The target is the response regulator Rcp1 from Planctomycetota.

Target sequence: MTEQNATVLIVEDDEVDVELVTRGLKKRSLPFGIHAMTDGSTALEFMRRKMPTDEQQRLIVLLDLNMPRMNGHEFLAELRRDESLRKTIVFVLTTSSLEADRSQAYDNNVAGYFVKSNMDGLLDMLGIYADHVEFPSLSSAG

Starting nanobody, numbered sequentially along the chain: QVQLQESGGGLVQPGGSLRLSCAASGTEIRLKPMGWYRQAPGKERELVASILLNGITLYAESVEGRFTISRDNVKNTLYLQMNSLKPEDTAMYYCRDLEDGSWGQGTQVTVSS

The predicted pose of the binder on its target:
């Protein structure tokens, strides 16, 4: 284990989908710390007040759009408005293939948009991401 | 229909270079995360390079420093520049639209004397 292992925060209300993602990461033997939150408000509270600073520096969020109360678009907008969180790397993982959802997510600077039925590309990218000593950040890309 | 067509493979000696191309149609590669995979004989396909919409590139440790992924948004073409090639790089190389899951048909790279 390196001193700066990456952390994956899964923001997803469906516990079956959380388990599928978690199994995919474990099958690949990726050394991620994994947190799962079942709604956007709880996820924001965790990020703001409970997540250790070292984990926040190497944090990747996997975000479902279709959630009750605070949906994924609302969560993402709040994340980008927060000065301390606005550079967080977010991948959308959702059932929605609507172009409007995709466009809105990318307008909010997600790093990728993946439909749940086709998550292999996302898992492959996370595998490469975990291997890096220096993670690229949104600040270096602009 | 998304179509991805790889080219530029071939036989090359160790230490040599090749540039692979992936011409895309039915999609705009500037709007999607894209990647290069390879599959050596008897092995599973593995992602070796990816490029995100914001221009961030990620490489598998086995190719870092030797391979460079890039794209030409005008030609709608993805590239993989492969330098300092080793026999271990011998594989069929595929480009992939990582968002949609579409695959090209592949181009063979053989590194051998």
């Amino acid at each position: 284990m390196t001193e700066q292992n990456a952390t994956v925060l899964i923001v997803e209300d469906d516990e079956v989908d959380v388990e599928l993602v978690t199994r995919g990461l474990k099958k690949r033997s990726l050394p991620f710390g994994i947190h799962a939150m079942t709604d956007g408000s709880t996820a924001l509270e965790f990020m703001r007040r409970k997540m250790p600073t070292d984990e926040q520096q190497r944090l990747i969020v996997l975000l479902d759009l279709n959630m009750p109360r605070m949906n994924g678009h609302e969560f993402l907008a709040e994340l980008r408005r927060d000065e301390s969180l606005r550079k967080t790397i977010v991948f959308v993982l959702t059932t929605s293939s609507l172009e409007a959802d995709r466009s809105q997510a990318y307008d909010n600077n997600v790093a990728g948009y993946f439909v749940k039925s086709n998550m292999d590309g996302l898992l492959d990218m996370l595998g490469i991401y975990a291997d890096h000593v220096e993670f690229p950040s949104l600040s270096s890309a602009g | 229909q998304v179509q991805l067509q790889e080219s530029g493979g071939g036989l090359v000696q160790p230490g040599g270079s090749l540039r692979l191309s992936c011409a895309a149609s039915g999609t705009e590669i500037r709007l999607k995360p894209m990647g290069w995979y390879r599959q050596a004989p008897g092995k599973e396909r593995e992602l070796v390079a990816s490029i995100l919409l914001n221009g961030i590139t990620l490489y598998a440790e086995s190719v870092e420093g030797r391979f460079t992924i890039s794209r030409d948004n005008v030609k709608n073409t993805l590239y993989l520049q492969m330098n300092s090639l080793k026999p271990e790089d011998t594989a069929m190389y595929y480009c992939r639209d990582l968002e949609d899951g579409s695959w090209g048909q592949g181009t063979q790279v053989t590194v051998s004397s």

All structures and binding effects described here are computed, and none has been measured.

## Design 1: substitutions across the CDRs

E28->L/K32->H/L53->I/E99->S is predicted to leave binding about the same. The binder's I53 forms a backbone hydrogen bond with target A111, and H32 rests against target R102. S99 gives up the glutamate's salt bridge to R102 but hydrogen-bonds to that residue and to the backbone of target Y113 and V115. Position 28 makes no lasting contact. Gains and losses may cancel, and the starting nanobody remains the reference.

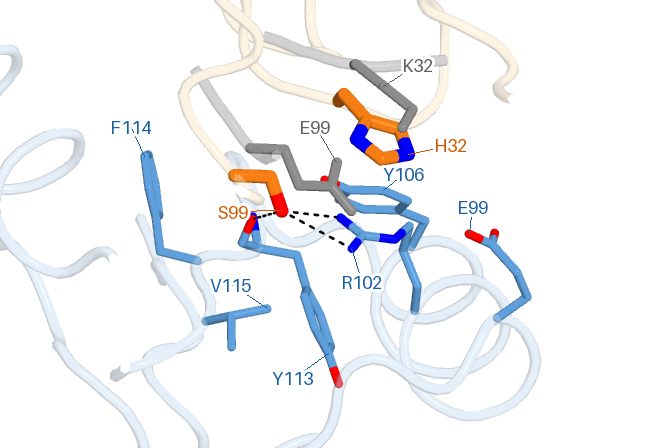
E99->S and K32->H near target R102, Y113 and V115, with old side chains in gray, new ones in orange and target residues in blue. These views use one predicted model apiece and draw its polar contacts as dashes; the text follows the consensus of the predictions, so the two can differ.

## Design 2: position 31

L31->M is predicted to boost binding. In CDR1, the leucine offers a backbone hydrogen bond to target R102, whereas the methionine bonds to target Y106 and also lies against it. Its longer, flexible side chain plausibly fits the aromatic surface better. M31 is carried into the reference.

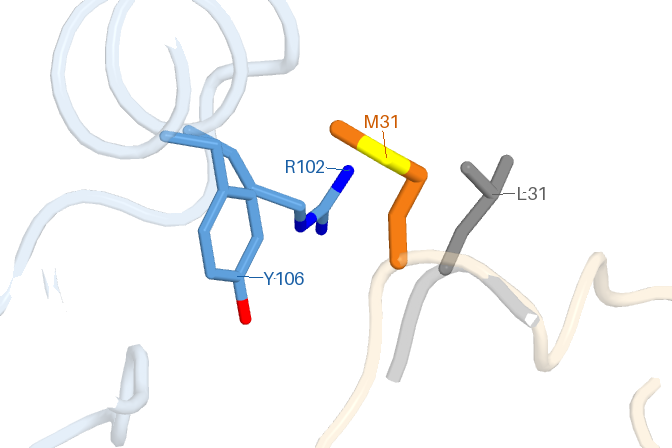
L31->M beside target R102 and Y106.

## Design 3: position 99

With E99->F, binding is predicted to diminish. The CDR3 phenylalanine touches target S97, R102, Y113 and V115, but the salt bridge to R102 and a backbone hydrogen bond to target N118 disappear. Since serine was tolerated in design 1, a bulky ring with no polar group is a likelier cause than lost charge alone. E99 stays.

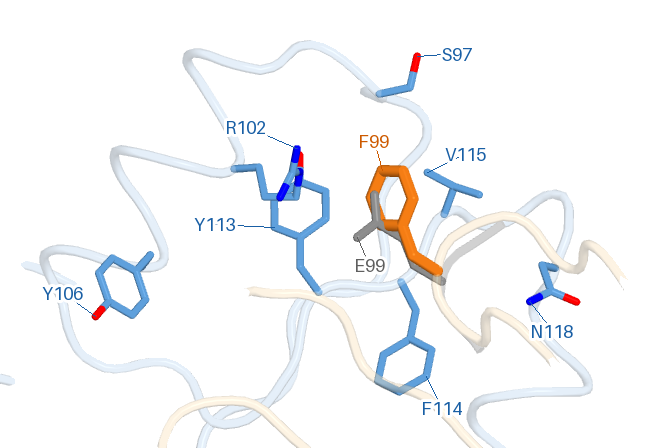
E99->F among target S97, R102, Y113 and V115.

## Design 4: position 100

A boost in binding is predicted for D100->T. The CDR3 aspartate only grazes target N118, and the threonine is similarly loose against N118 and V115. Binder L53 gains contact with target V110, but these small shifts do not clearly explain the result. T100 joins the reference.

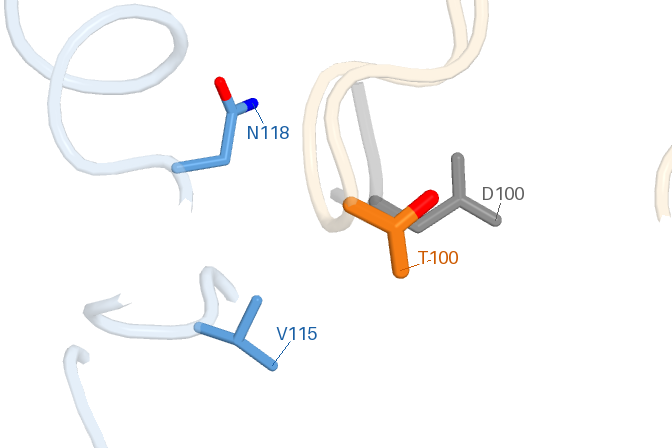
D100->T near target V115 and N118.

## Design 5: aromatic residues in CDR2

L52->F/L53->F/I56->N/Y59->F is predicted to diminish binding sharply. Binder position 52 trades target F91 for P136, position 53 loses its backbone hydrogen bond to target A111, and position 56 leaves target L138. A new backbone bond from F59 to target H132 does not compensate. The rings may be too bulky for CDR2 to settle, although no substitution is isolated. The reference stands.

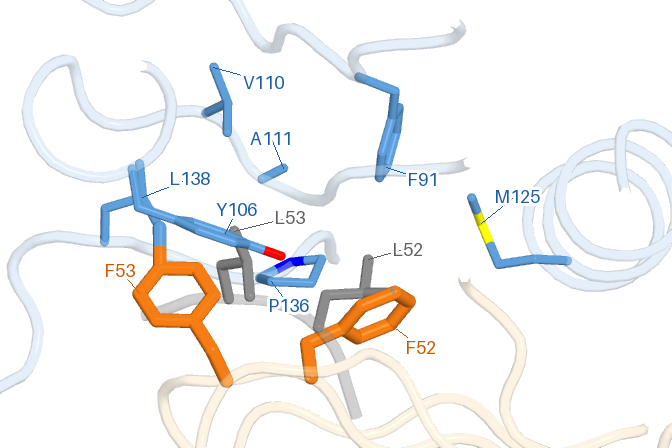
L53->F and L52->F with target F91, Y106, A111, M125 and P136.

## Design 6: position 33

P33->V has little predicted effect on binding. The CDR1 proline lies against target Y113 and F114, and the similarly compact valine keeps only F114. Binder L52 and N54 gain contact with target A111 while L53 leaves target Y106, apparently an even exchange. P33 is retained.

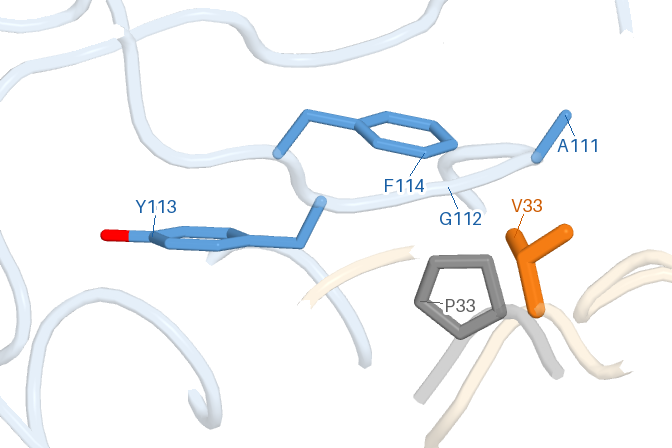
P33->V beside target Y113 and F114.

## Design 7: position 96

Predicted binding is essentially unchanged by R96->H. The CDR3 histidine keeps the arginine's hydrogen bond to target N118 and forfeits its salt bridge to target D124, while binder L98 gains contact with target G121. The salt bridge therefore seems dispensable. The reference keeps R96.

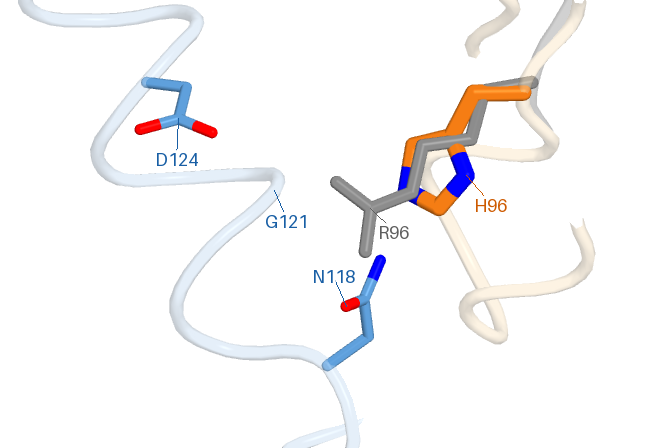
R96->H near target N118, G121 and D124.

## Design 8: along CDR2

S50->P/L52->N/L53->I/I56->V is predicted to diminish binding greatly. The binder's P50 reaches target M125 and I128, but N52 exchanges the leucine's nonpolar contacts with target F91 and M125 for a hydrogen bond to the A111 backbone. I53 retains only target Y106, and V56 loses target L138. Because isoleucine was tolerated in design 1, the polar N52 or rigid P50 is the more probable culprit. Nothing is carried forward.

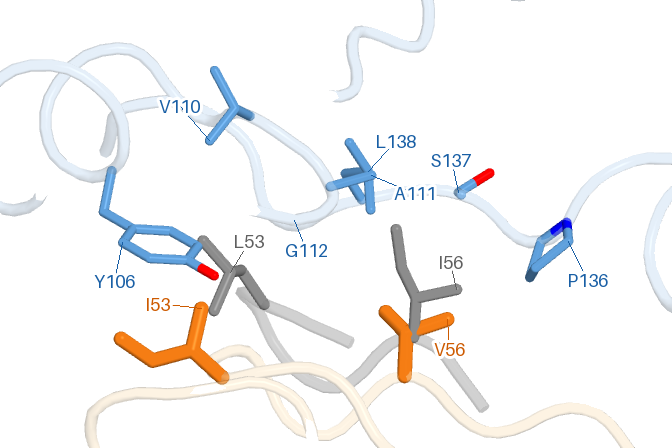
L53->I and I56->V with target Y106, A111, P136 and L138.

## Design 9: positions 33, 53, 96 and 99

The combination P33->V/L53->I/R96->H/E99->T is predicted to boost binding. The binder's V33 covers target G112 and F114, and I53 extends to target Y113 while preserving the backbone bond to A111. T99 hydrogen-bonds to the Y113 backbone and keeps the backbone pairing with target V115, and H96 still bonds to target N118.

The salt bridges to target R102 and D124 are gone, suggesting that a close fit along the target's strand matters more than charge pairing. V33 and H96 were each neutral alone, and no single substitution can be credited. This design becomes the reference.

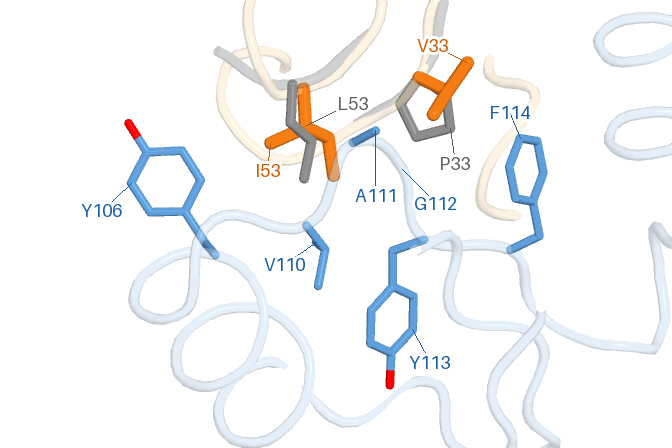
L53->I and P33->V along target Y106, A111, G112, Y113 and F114.

## Design 10: positions 31, 33, 96 and 99

M31->L/V33->P/H96->R/T99->E, which restores starting residues, is predicted to diminish binding severely. The binder's E99 regains its salt bridge to target R102, and R96 forms one with target D120. However, the backbone bonds from position 99 to target V115 and from I53 to target A111 vanish, as does the packing of position 31 against target Y106. Charge pairs again seem a poor replacement for close fit, and the reference holds.

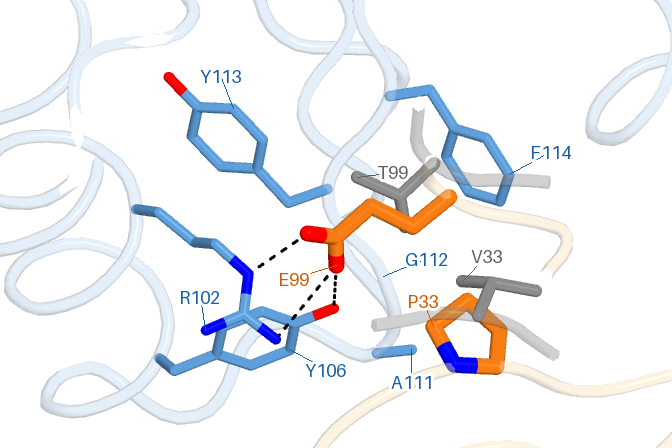
T99->E and V33->P with target R102, G112, Y113 and F114.

## Design 11: polar and charged residues

For V33->N/S50->D/I53->S/G101->K, binding is predicted to diminish drastically. The complex cannot be modelled reliably, so the new contacts are unknown. Polar residues replace the nonpolar pair that covered target Y106 and A111 to F114, and charges arrive near target M125 and N118. Any of these could be responsible, and none is kept.

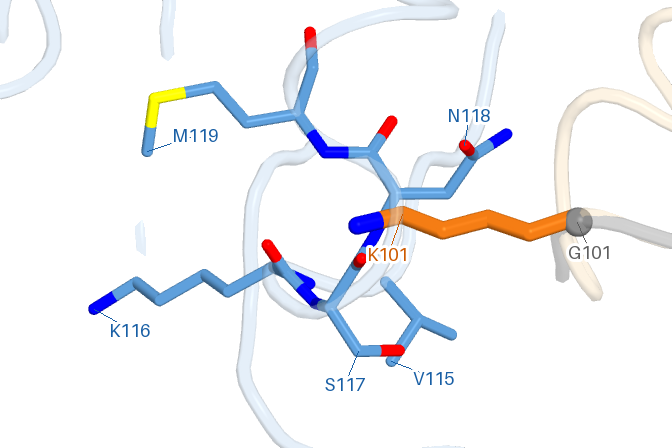
G101->K near target S117 and N118, with the variant laid onto the earlier design's pose.

## Design 12: the interface rim

R30->S/N54->D/Y59->R/T100->N is predicted to make little difference to binding. The binder's S30 and D54 lose contact with target Y106 and A111, respectively, R59 adds a backbone hydrogen bond to target H132, and N100 remains only lightly engaged. These peripheral positions appear permissive, and the reference is unchanged.

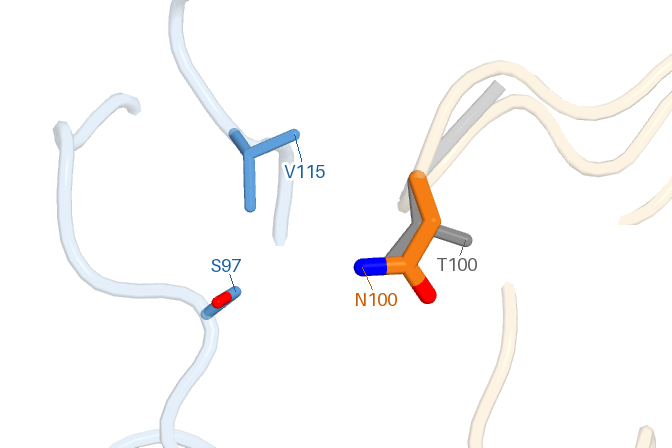
T100->N near target S97 and V115.

## Design 13: position 101

G101->L is predicted to diminish binding substantially. Where the CDR3 glycine only brushes target N118, the leucine presses against S117 and N118. Binder H96 loses its hydrogen bond to N118, and binder K32 leaves target R102. The loop may need glycine's small size or backbone freedom, which would also fit the lysine in design 11. G101 remains.

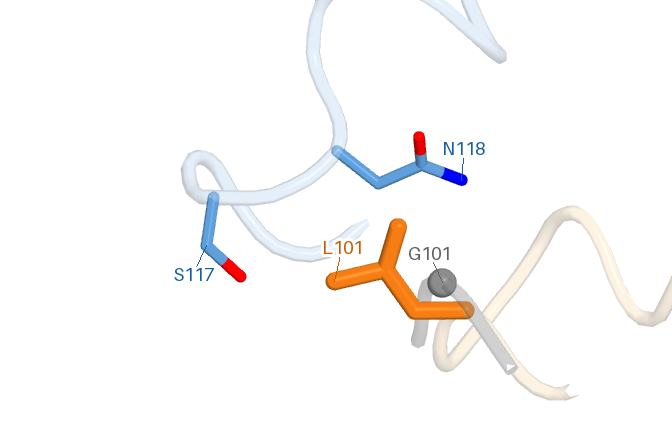
G101->L beside target S117 and N118.

## Design 14: position 33

A large drop in binding is predicted for V33->L. The leucine meets the same target residues, G112 and F114, but binder M31 leaves target Y106, and binder I53 and N54 lose their packing against target A111. With proline and valine both accommodated, the longer side chain probably wedges the neighbouring loops away. V33 is retained.

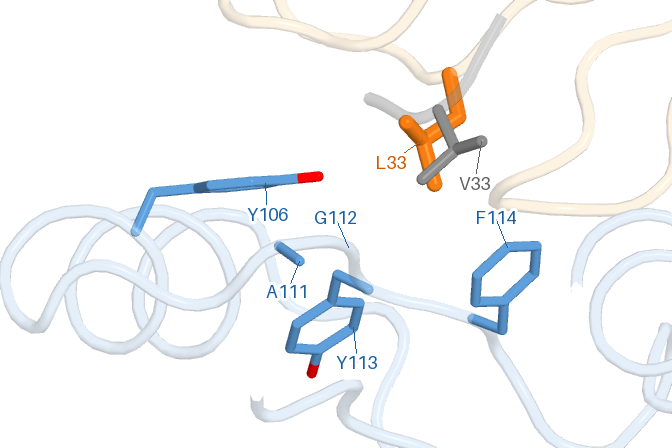
V33->L with target Y106, A111, G112 and F114.

## Design 15: position 97

D97->Y is predicted to diminish binding. Both CDR3 residues make only marginal contact with target N118, and binder M31 loses target S103. The contacts offer no clear explanation, though the aspartate may help shape the loop. D97 stays.

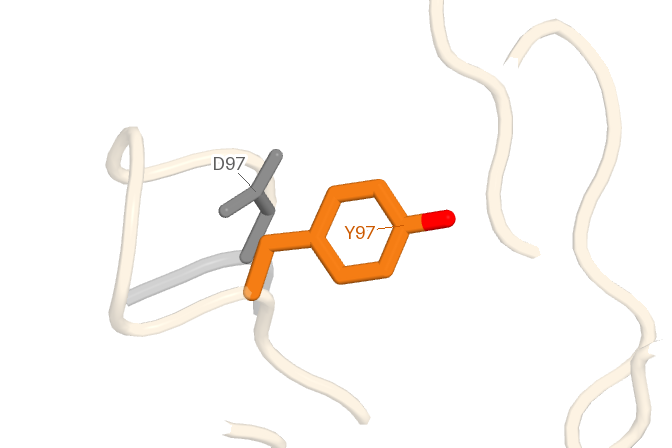
D97->Y, with no target residue close enough to be drawn.

## Design 16: position 59

Binding is predicted to hold steady with Y59->N. Tyrosine and asparagine alike only skim target I128 and H132, so this CDR2 side chain seems to contribute little. The reference keeps Y59.

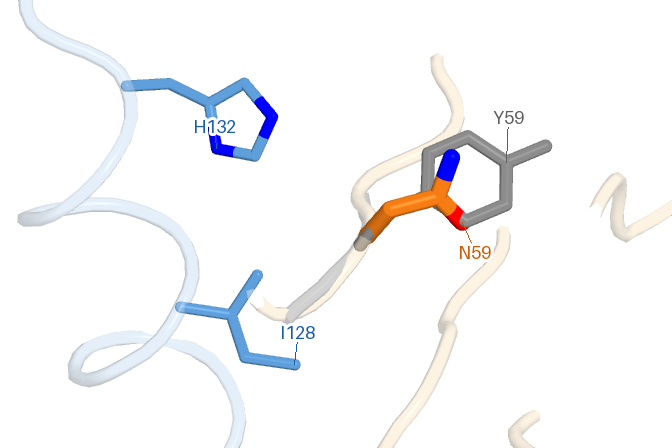
Y59->N near target I128 and H132.

## What the predictions favor

The best design overall is design 9, which carries L31->M/P33->V/L53->I/R96->H/E99->T/D100->T. Its interface is confidently modelled, and it is predicted to bind far better than the starting nanobody.

Final sequence: QVQLQESGGGLVQPGGSLRLSCAASGTEIRMKVMGWYRQAPGKERELVASILINGITLYAESVEGRFTISRDNVKNTLYLQMNSLKPEDTAMYYCHDLTTGSWGQGTQVTVSS

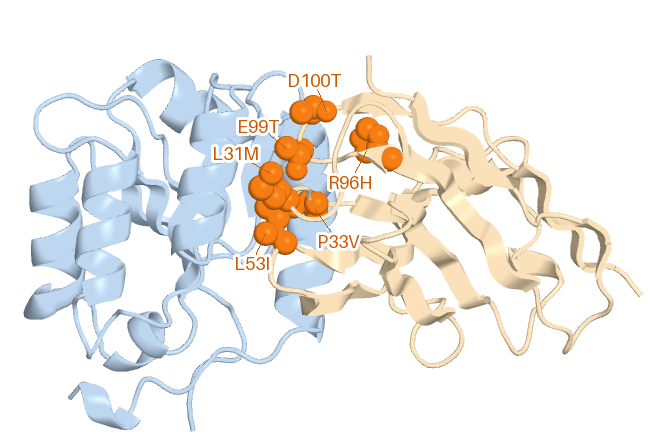
The final complex, with the target in pale blue, the binder in pale orange and side chains that differ from the start as orange spheres.

The predictions favor a binder that fits closely along the target's A111 to V115 segment, with a compact residue at 33, a branched aliphatic one at 53 and a small polar one at 99. Backbone hydrogen bonds from 53 and 99 secure the ends of this segment, while methionine at 31 covers target R102, S103 and Y106. Binder L47, L52 and L58 supply nonpolar cover for the helix bearing target M125, I128 and Y129. Hydrogen bonds from binder Y37, E64 and H96 reach target D124, H132 and N118, respectively.

In CDR3, the predictions prefer aspartate to tyrosine at 97, threonine to aspartate at 100, and glycine at 101. Position 59 tolerates variety, and the salt bridges from 96 and 99 appear expendable. Added bulk at 33, 97, 99 or 101 is disfavored, as are, on the weaker evidence of combined substitutions, aromatic or polar residues at 52 and 53.